Designing a minibinder against an ASCH domain-containing protein from Bacilli

Target sequence: METKIKQFWDDFAAEHGLVNVSEPEAWSFGTDADTLAQLVKQGIKTATTSGFELYAFDNDPLPKVGEYNIILDSQNEPVCVTKTKVVEVLPFKYISAEHAYHEGEGDRSYDYWHQVHVDFFTKEYASYNATFTPESKCVCEVFELVE

Starting binder sequence: SFDEFTEAIFDALREEARRVRGDPEAREAVAAVAKAVLNFLQVQLLEFEYEFPDFDDDPEAQEAVEELRERYRREFSEVEEALAAQ

Predicted structure:
Amino acid sequence: METKIKQFWDDFAAEHGLVNVSEPEAWSFGTDADTLAQLVKQGIKTATTSGFELYAFDNDPLPKVGEYNIILDSQNEPVCVTKTKVVEVLPFKYISAEHAYHEGEGDRSYDYWHQVHVDFFTKEYASYNATFTPESKCVCEVFELVE
Amino acid sequence: SFDEFTEAIFDALREEARRVRGDPEAREAVAAVAKAVLNFLQVQLLEFEYEFPDFDDDPEAQEAVEELRERYRREFSEVEEALAAQ
Repeated sequence: METKIKQFWDDFAAEHGLVNVSEPEAWSFGTDADTLAQLVKQGIKTATTSGFELYAFDNDPLPKVGEYNIILDSQNEPVCVTKTKVVEVLPFKYISAEHAYHEGEGDRSYDYWHQVHVDFFTKEYASYNATFTPESKCVCEVFELVE
Repeated sequence: SFDEFTEAIFDALREEARRVRGDPEAREAVAAVAKAVLNFLQVQLLEFEYEFPDFDDDPEAQEAVEELRERYRREFSEVEEALAAQ
């Protein structure tokens, strides 16, 4: 974890009385990182979707309920901290309009969310020499902004 | 057993890799199959972790999964080496 991000976390944890908590992951959203980070900070975006198989390909741990995350902007600057509340794995085609609405993107419609995510995952999976389909399992997270 | 089955698949891929060494199109095909096998096995391990009760509290399960993950990556690397050999 970069020095500036580590310092941000140390200050944040001290300010919020967070002791003996696991060290957070720090990351930026895969597209529109500045916009999506602000949506989280505004309380509009409370959910996110990622590709299950990609965790396996990258040897990354799955998100877990209770974990803290540092959301970064496009310049790798910390924007806010979230705490994971729900983690579910299900096929992309079964992700609900409710989840899409809470992702907060565009007009918050399922159709907008669906098209954006098909486009994004198709490119992302191709970069791993893999194919994204409606049956591809996704990790659906619900999180809350830590204020 | 599943271990014997997995070992047989990688043995076959290594043998095929040596056989097609001088054929660029066939080499690409063998590499693609090997990668698909590795990807499948990695996803199977992650599914096991996700469904295993209290995986985060079980160091033996964690170590067993990590050993398998390293083994599968090593098997894949050996196929790539066979493709690249002279």

All structures and binding changes here were predicted by a computational model, and none was measured.

Round 1. F52D replaced a phenylalanine in a binder loop that had no steady contact with the target. In the prediction, it appeared neutral relative to the baseline (the best design so far, here the starting one). The aspartate made no steady contact either, which probably explains why so different a side chain was tolerated. Binder Y50 newly packed on the target's own F52, to no evident benefit, and the mutation was dropped.

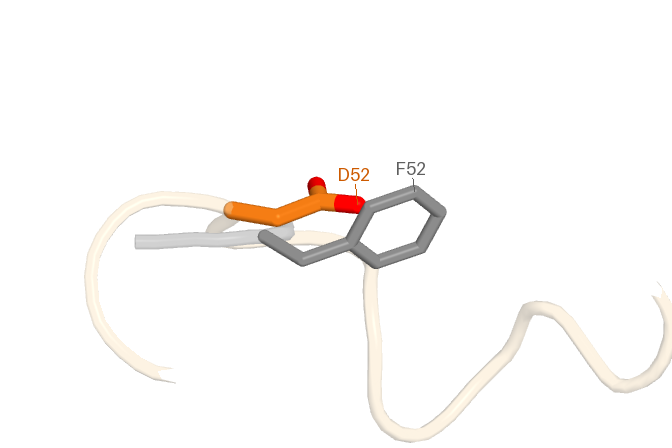
Binder mutation F52D, with the old side chain in gray and the new one in orange; target residues, blue in the close-ups, are too distant to appear here. Only one of the repeated predictions is pictured each time, with dashes for its possible hydrogen bonds; the discussion ignores those that don't recur across predictions.

Round 2. K35Q removed a positive charge from binder helix 2, where the lysine had no stable hold on the target. The variant was predicted to bind about as well as the baseline. Q35 also stayed out of contact, suggesting that the charge contributed little. The baseline was unchanged.

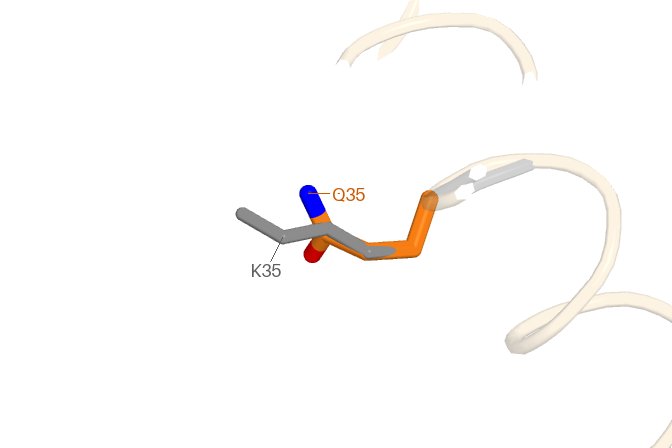
Binder mutation K35Q, with no target residue near enough to draw.

Round 3. K35Q/N39R paired that mutation with one a turn further along helix 2, where N39 had packed on target F57. Computed binding increased, and the double mutant became the baseline. Q35 again made no steady contact, while R39 kept the F57 packing and added a hydrogen bond to the backbone of target Y128. Since K35Q alone had been neutral, arginine was the likely source of the gain. Its long chain can lie against an aromatic ring while its tip donates hydrogen bonds beyond the reach of asparagine.

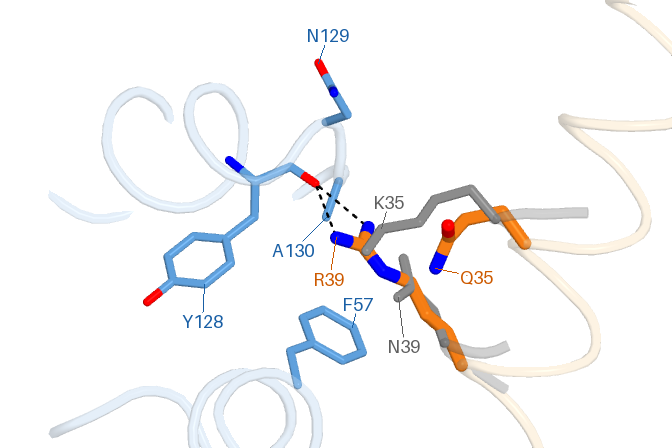
Binder mutations K35Q/N39R, with target F57, Y128, N129 and A130.

Round 4. T6V exchanged a hydroxyl for a methyl group in binder helix 1, at a position without steady target contact. The model suggested no real effect on binding. V6 likewise stayed off the interface, so its extra hydrophobicity presumably had nothing on the target to act on. It was not kept.

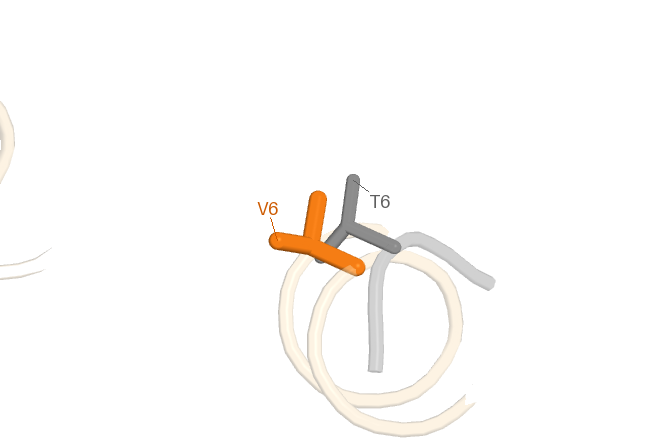
Binder mutation T6V, with no target residue close enough to show.

Round 5. R39A/R69E replaced two binder arginines. R39 had engaged target F57 and Y128, and R69, in helix 3, had packed on and hydrogen-bonded to target N59. The variant was predicted to bind far more loosely and was discarded. It adopted a different pose, with A39 on target F52. E69 packed on target P61 and K64, forming a salt bridge with K64 and a hydrogen bond to the L62 backbone. These new contacts apparently could not replace the old arrangement, though neither mutation could be blamed individually.

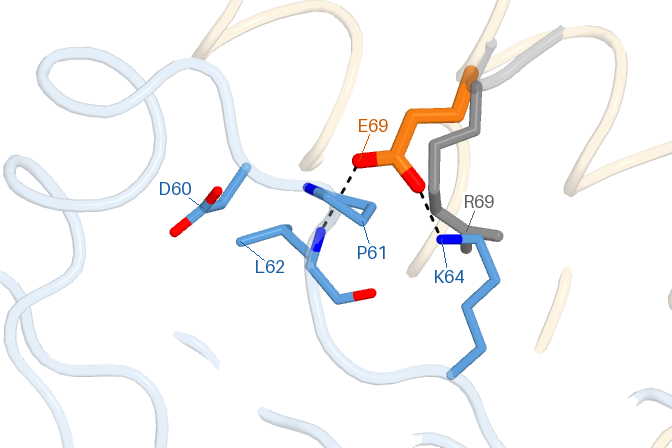
Binder mutation R69E, with the old binder laid onto the new pose and target D60, P61, L62 and K64 shown.

Round 6. R39E reversed the charge of the binder residue that lay on target F57 and bonded to the Y128 backbone. Computed binding fell sharply, so the baseline stood. E39 still packed on F57, now joined by binder V43, but the hydrogen bond was gone. A carboxylate cannot donate to a backbone carbonyl, arginine's likely partner, and may be repelled by it.

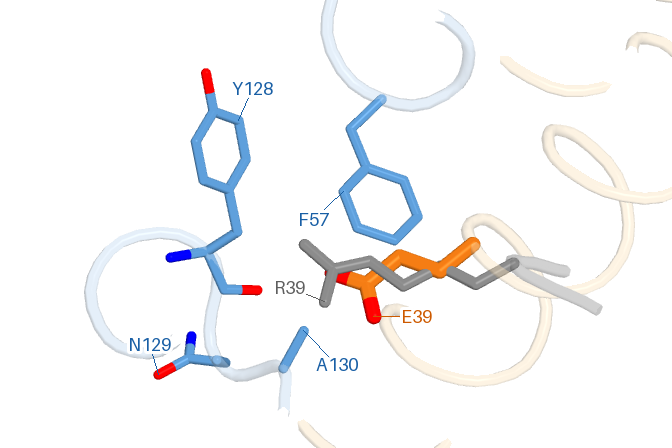
Binder mutation R39E, with target F57, Y128, N129 and A130.

Round 7. Y50S/R69E altered binder Y50 in helix 2, which had packed on target L62 and V89 and hydrogen-bonded to the V89 backbone, along with R69, the partner of target N59. In the model, the pair appeared to compromise binding severely, and it was rejected. S50 packed on target F52 instead, E69 only grazed N59, and binder R39 gained packing on target Y128. Serine is probably too short to do tyrosine's job, but the lost N59 hydrogen bond may also have contributed.

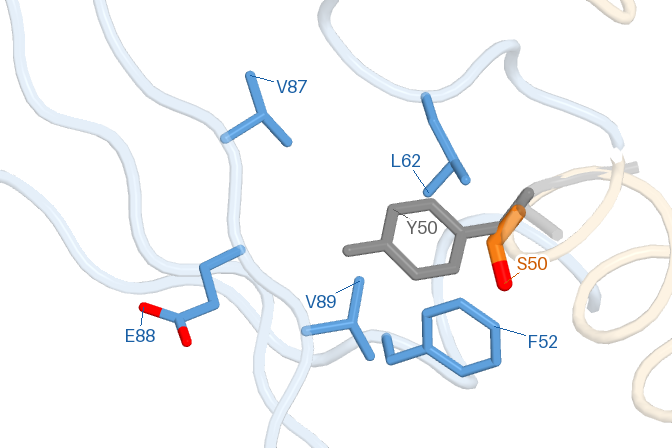
Binder mutation Y50S, with target F52, L62, V87, E88 and V89.

Round 8. R39K/V43L made two conservative changes in binder helix 2, where R39 had contacted target F57 and Y128, and V43 had packed on target E53. The variant was expected to bind much more weakly and was set aside. Yet K39 kept the F57 packing and hydrogen-bonded to the backbones of target Y128 and N129, while L43 packed on target F52 as well as E53. The contacts did not explain the loss, a reminder that adding them need not improve a design.

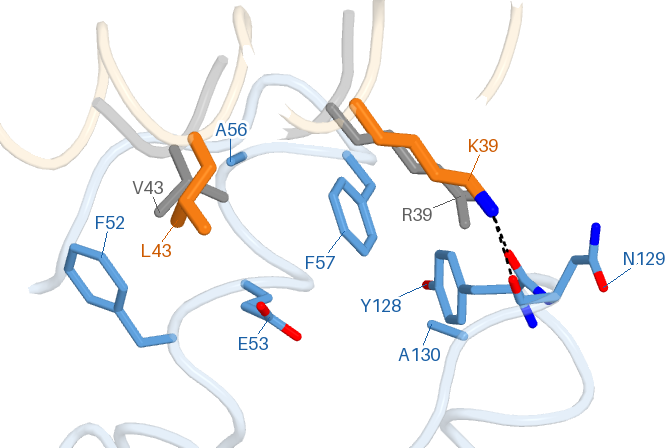
Binder mutations R39K/V43L, with target F52, E53, A56, F57, Y128, N129 and A130.

Round 9. A61L enlarged a residue in binder helix 3 that had no steady target contact. The predicted change in binding was an increase, and the mutation joined the baseline. L61 made no steady contact either, so the interface offered no direct explanation. The larger side chain may have improved packing within the binder.

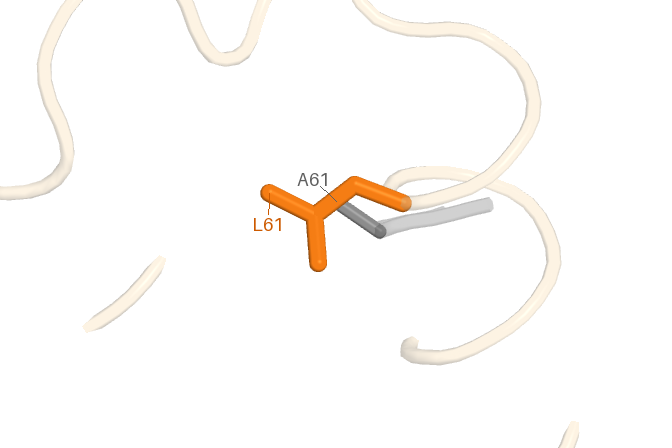
Binder mutation A61L, with no target residue within drawing distance.

Round 10. Q42G removed a side chain in binder helix 2 that had packed on target A56. In the prediction, it appeared to weaken binding, and it was not retained. G42 hardly reached A56, and a new hydrogen bond from binder R73 to target N59 did not make up the difference. Glycine favors helices poorly, so it may have loosened the helix carrying most of the interface.

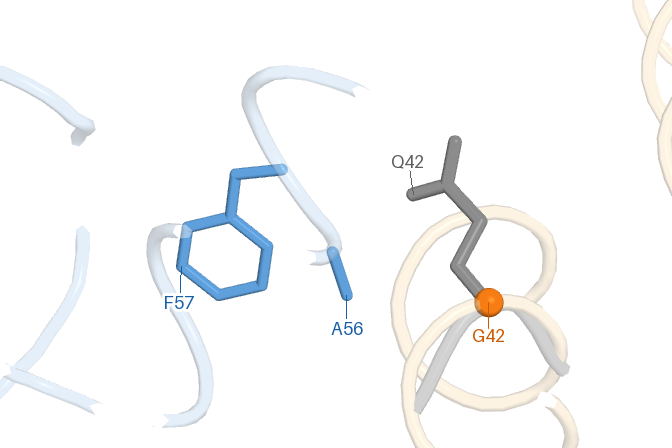
Binder mutation Q42G, with target A56 and F57.

Round 11. E47F/Y50M changed two residues in binder helix 2. E47 had packed on target F52 and formed a salt bridge with target K137, while Y50 had engaged target L62 and V89. The variant was predicted to bind far less tightly, leaving the baseline in place. F47 packed on F52 and K137, and M50 on L62 and V89, but both the salt bridge and the hydrogen bond to the V89 backbone vanished. Hydrophobic contact apparently could not stand in for these polar interactions, though their separate importance remained unknown.

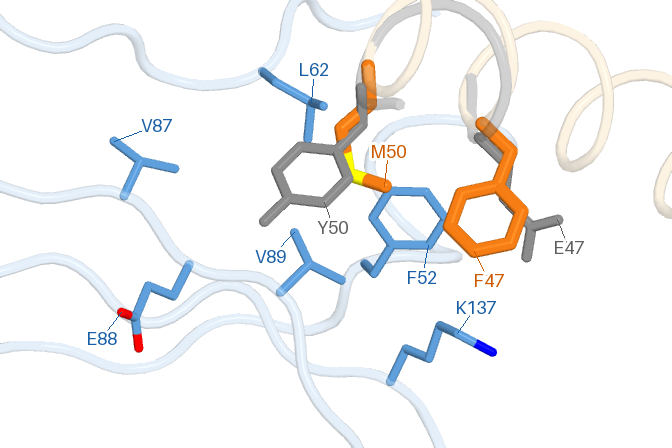
Binder mutations E47F/Y50M, with target F52, L62, V87, E88, V89 and K137.

Round 12. E66D shortened an acidic side chain in binder helix 3 that had only brushed target N59. Computed binding was essentially unchanged. D66 had no steady contact, suggesting that the original touch was worth little. The baseline kept E66.

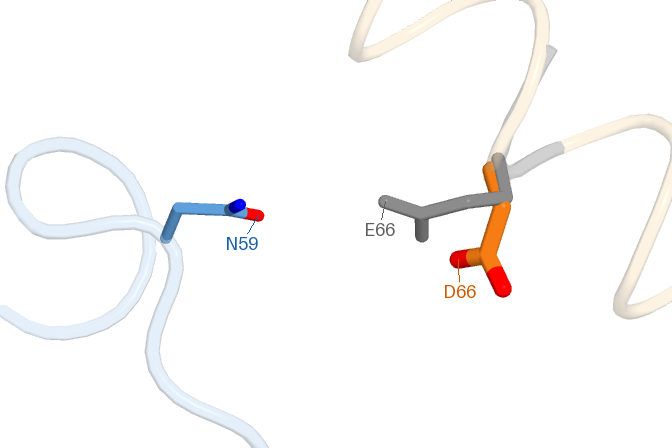
Binder mutation E66D, with target N59.

Round 13. R39Y/L46V replaced binder R39, the partner of target F57 and Y128, and L46 in helix 2, which had nestled among target F52, Y55, A56 and L62. The model rated the pair roughly neutral for binding, and it was not adopted. The pose, however, was different. Y39 packed on target V86, E88, L90, H99, C140 and V142 and hydrogen-bonded to H99, while V46 just skimmed target K85 and V86. Because the binder had moved to another surface, the tie did not show that the original site tolerated either mutation.

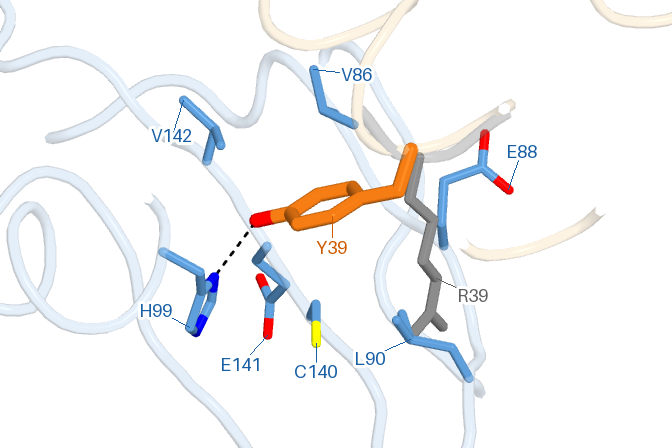
Binder mutation R39Y, with the old binder laid onto the new pose and target V86, E88, L90, H99, C140, E141 and V142 shown.

Round 14. R39V/L46T put short, beta-branched residues at the same binder positions, replacing the arginine on target F57 and Y128 and the leucine among target F52, Y55, A56 and L62. The variant was predicted to bind much more loosely and was dropped. The model could not place it reliably, so no new contacts could be read. Plausibly, valine lacked arginine's reach and hydrogen bonding, while threonine was too small and polar for leucine's hydrophobic niche.

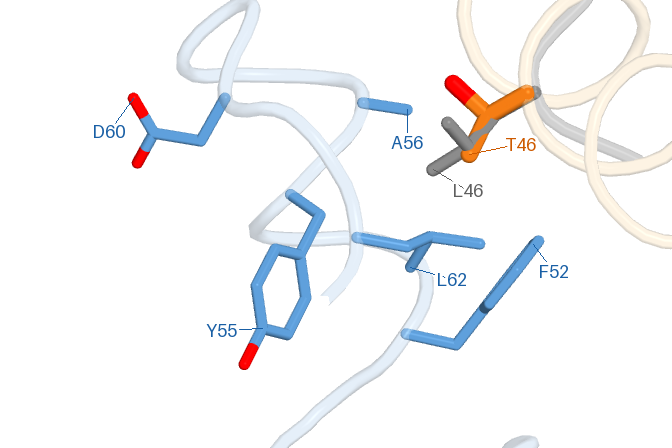
Binder mutation L46T, with the variant laid onto the earlier design's pose beside target F52, Y55, A56, D60 and L62.

Round 15. V43K/L46V changed binder V43, which had rested on target E53, and L46, which had packed on target F52, Y55, A56 and L62. Computed binding showed a large decrease, and the baseline held. No dependable pose emerged. Lysine might have seemed a natural partner for E53, but any attraction did not rescue this combination. A shortened residue 46 may have left the hydrophobic patch underfilled, although V43K could also have been responsible.

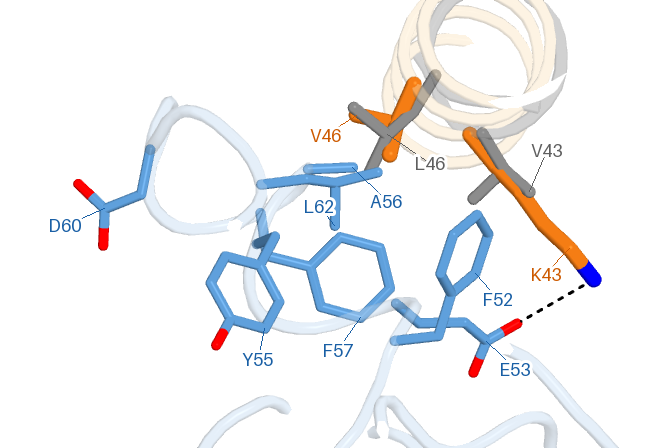
Binder mutations V43K/L46V, with target F52, E53, Y55, A56, F57, D60 and L62.

Round 16. R39V/Y50D replaced both binder residues that hydrogen-bonded to the target backbone, R39 at Y128 and Y50 at V89. In the model, this appeared to undermine binding badly, and the variant was rejected. Its placement was too uncertain to assign contacts. Both bonds were probably forfeited, and aspartate would have put a charge beside the hydrophobic target residues L62 and V89.

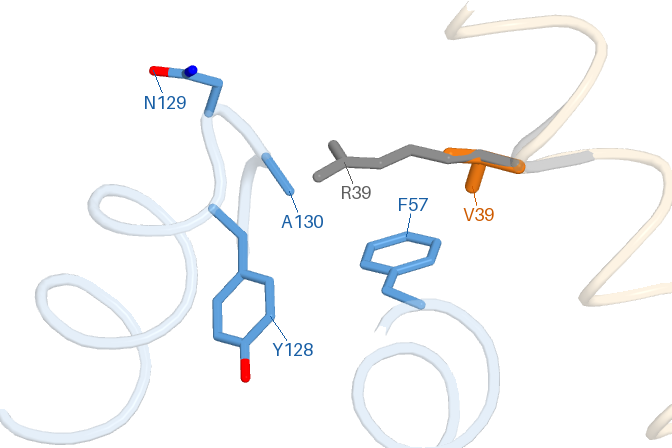
Binder mutation R39V, with the variant laid onto the earlier design's pose beside target F57, Y128, N129 and A130.

Round 17. R39N restored the starting residue in place of the binder arginine that contacted target F57 and Y128. The variant was predicted to bind more weakly, so R39 stayed. N39 packed on F57 but lacked the Y128 hydrogen bond. This single reversal supported the inference that arginine had supplied the gain in round 3.

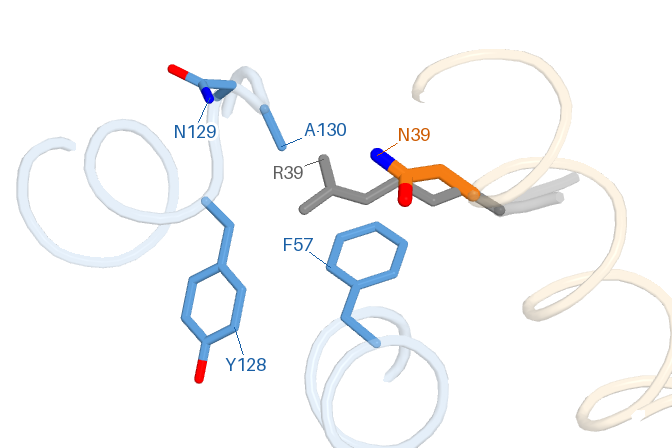
Binder mutation R39N, with target F57, Y128, N129 and A130.

Round 18. Q42L made the binder residue that packed on target A56 hydrophobic. Computed binding rose, and the mutation entered the baseline. L42 made only glancing contact with A56, so better packing on the target did not account for the gain. Leucine suits helices well, and steadying helix 2 would fit both this result and the loss with glycine, though that remained an inference.

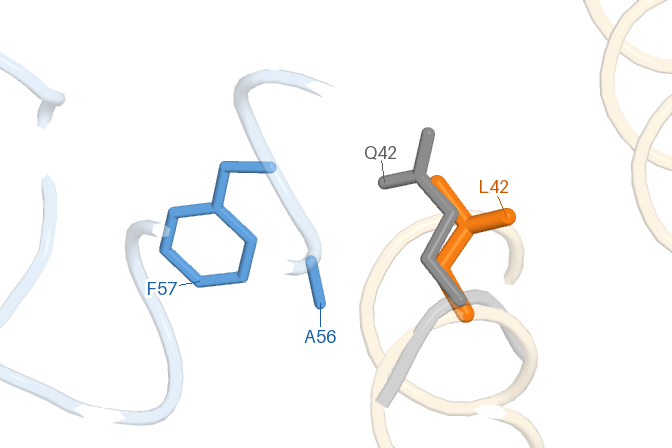
Binder mutation Q42L, with target A56 and F57.

Round 19. V43E/Y50R introduced charges at binder V43, which had packed on target E53, and Y50, which had engaged target L62 and V89. In the prediction, the pair appeared to impair binding greatly, and it was discarded. The model found no trustworthy pose. Glutamate may have been repelled by E53, and arginine may have suited the hydrophobic L62 and V89 poorly, but the two effects could not be separated.

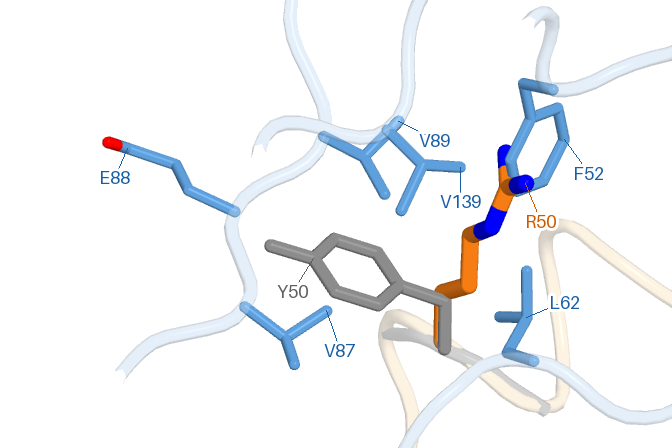
Binder mutation Y50R, with the variant laid onto the earlier design's pose beside target F52, L62, V87, E88, V89 and V139.

The best design overall came from round 18 and carried K35Q/N39R/Q42L/A61L. It was predicted to bind far better than the starting design, with a confidently modelled interface.

Final binder sequence: SFDEFTEAIFDALREEARRVRGDPEAREAVAAVAQAVLRFLLVQLLEFEYEFPDFDDDPELQEAVEELRERYRREFSEVEEALAAQ

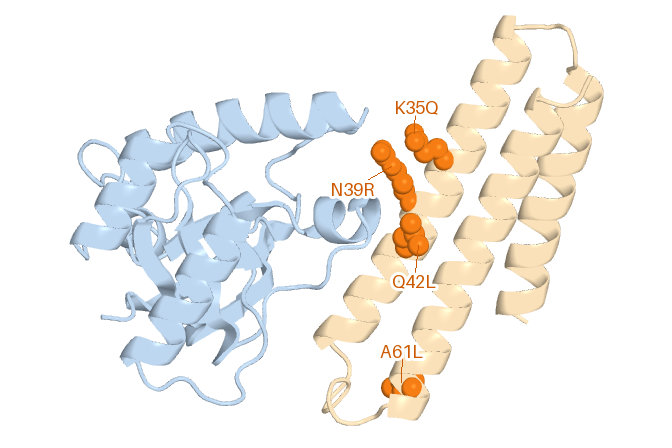
The final complex, with the target in pale blue, the binder in pale orange and side chains that differ from the start as orange spheres.

For this target, the predictions favor an interface carried by binder helix 2. At position 39 they favor arginine, lying on target F57 and bonding to the Y128 backbone. At 43 they favor a small hydrophobic residue against target E53, and at 46 a leucine among target F52, Y55, A56 and L62. Glutamate at 47 pairs with target K137, and tyrosine at 50 covers target L62 and V89 while bonding to the V89 backbone. Positions 43, 46, 47 and 50 were only changed in pairs, so their individual requirements are less certain.

Outside that helix, the final model had binder D56 in a salt bridge with target K64 and binder R73 bonded to the backbone of target A56, though neither was mutated. Leucine is favored at binder positions 42 and 61 despite little or no target contact. The predictions argue against glutamate or asparagine at 39, glycine at 42, and combinations that shrink L46, put a charge at 43 or 50, or give up the polar interactions of E47, Y50 and R69.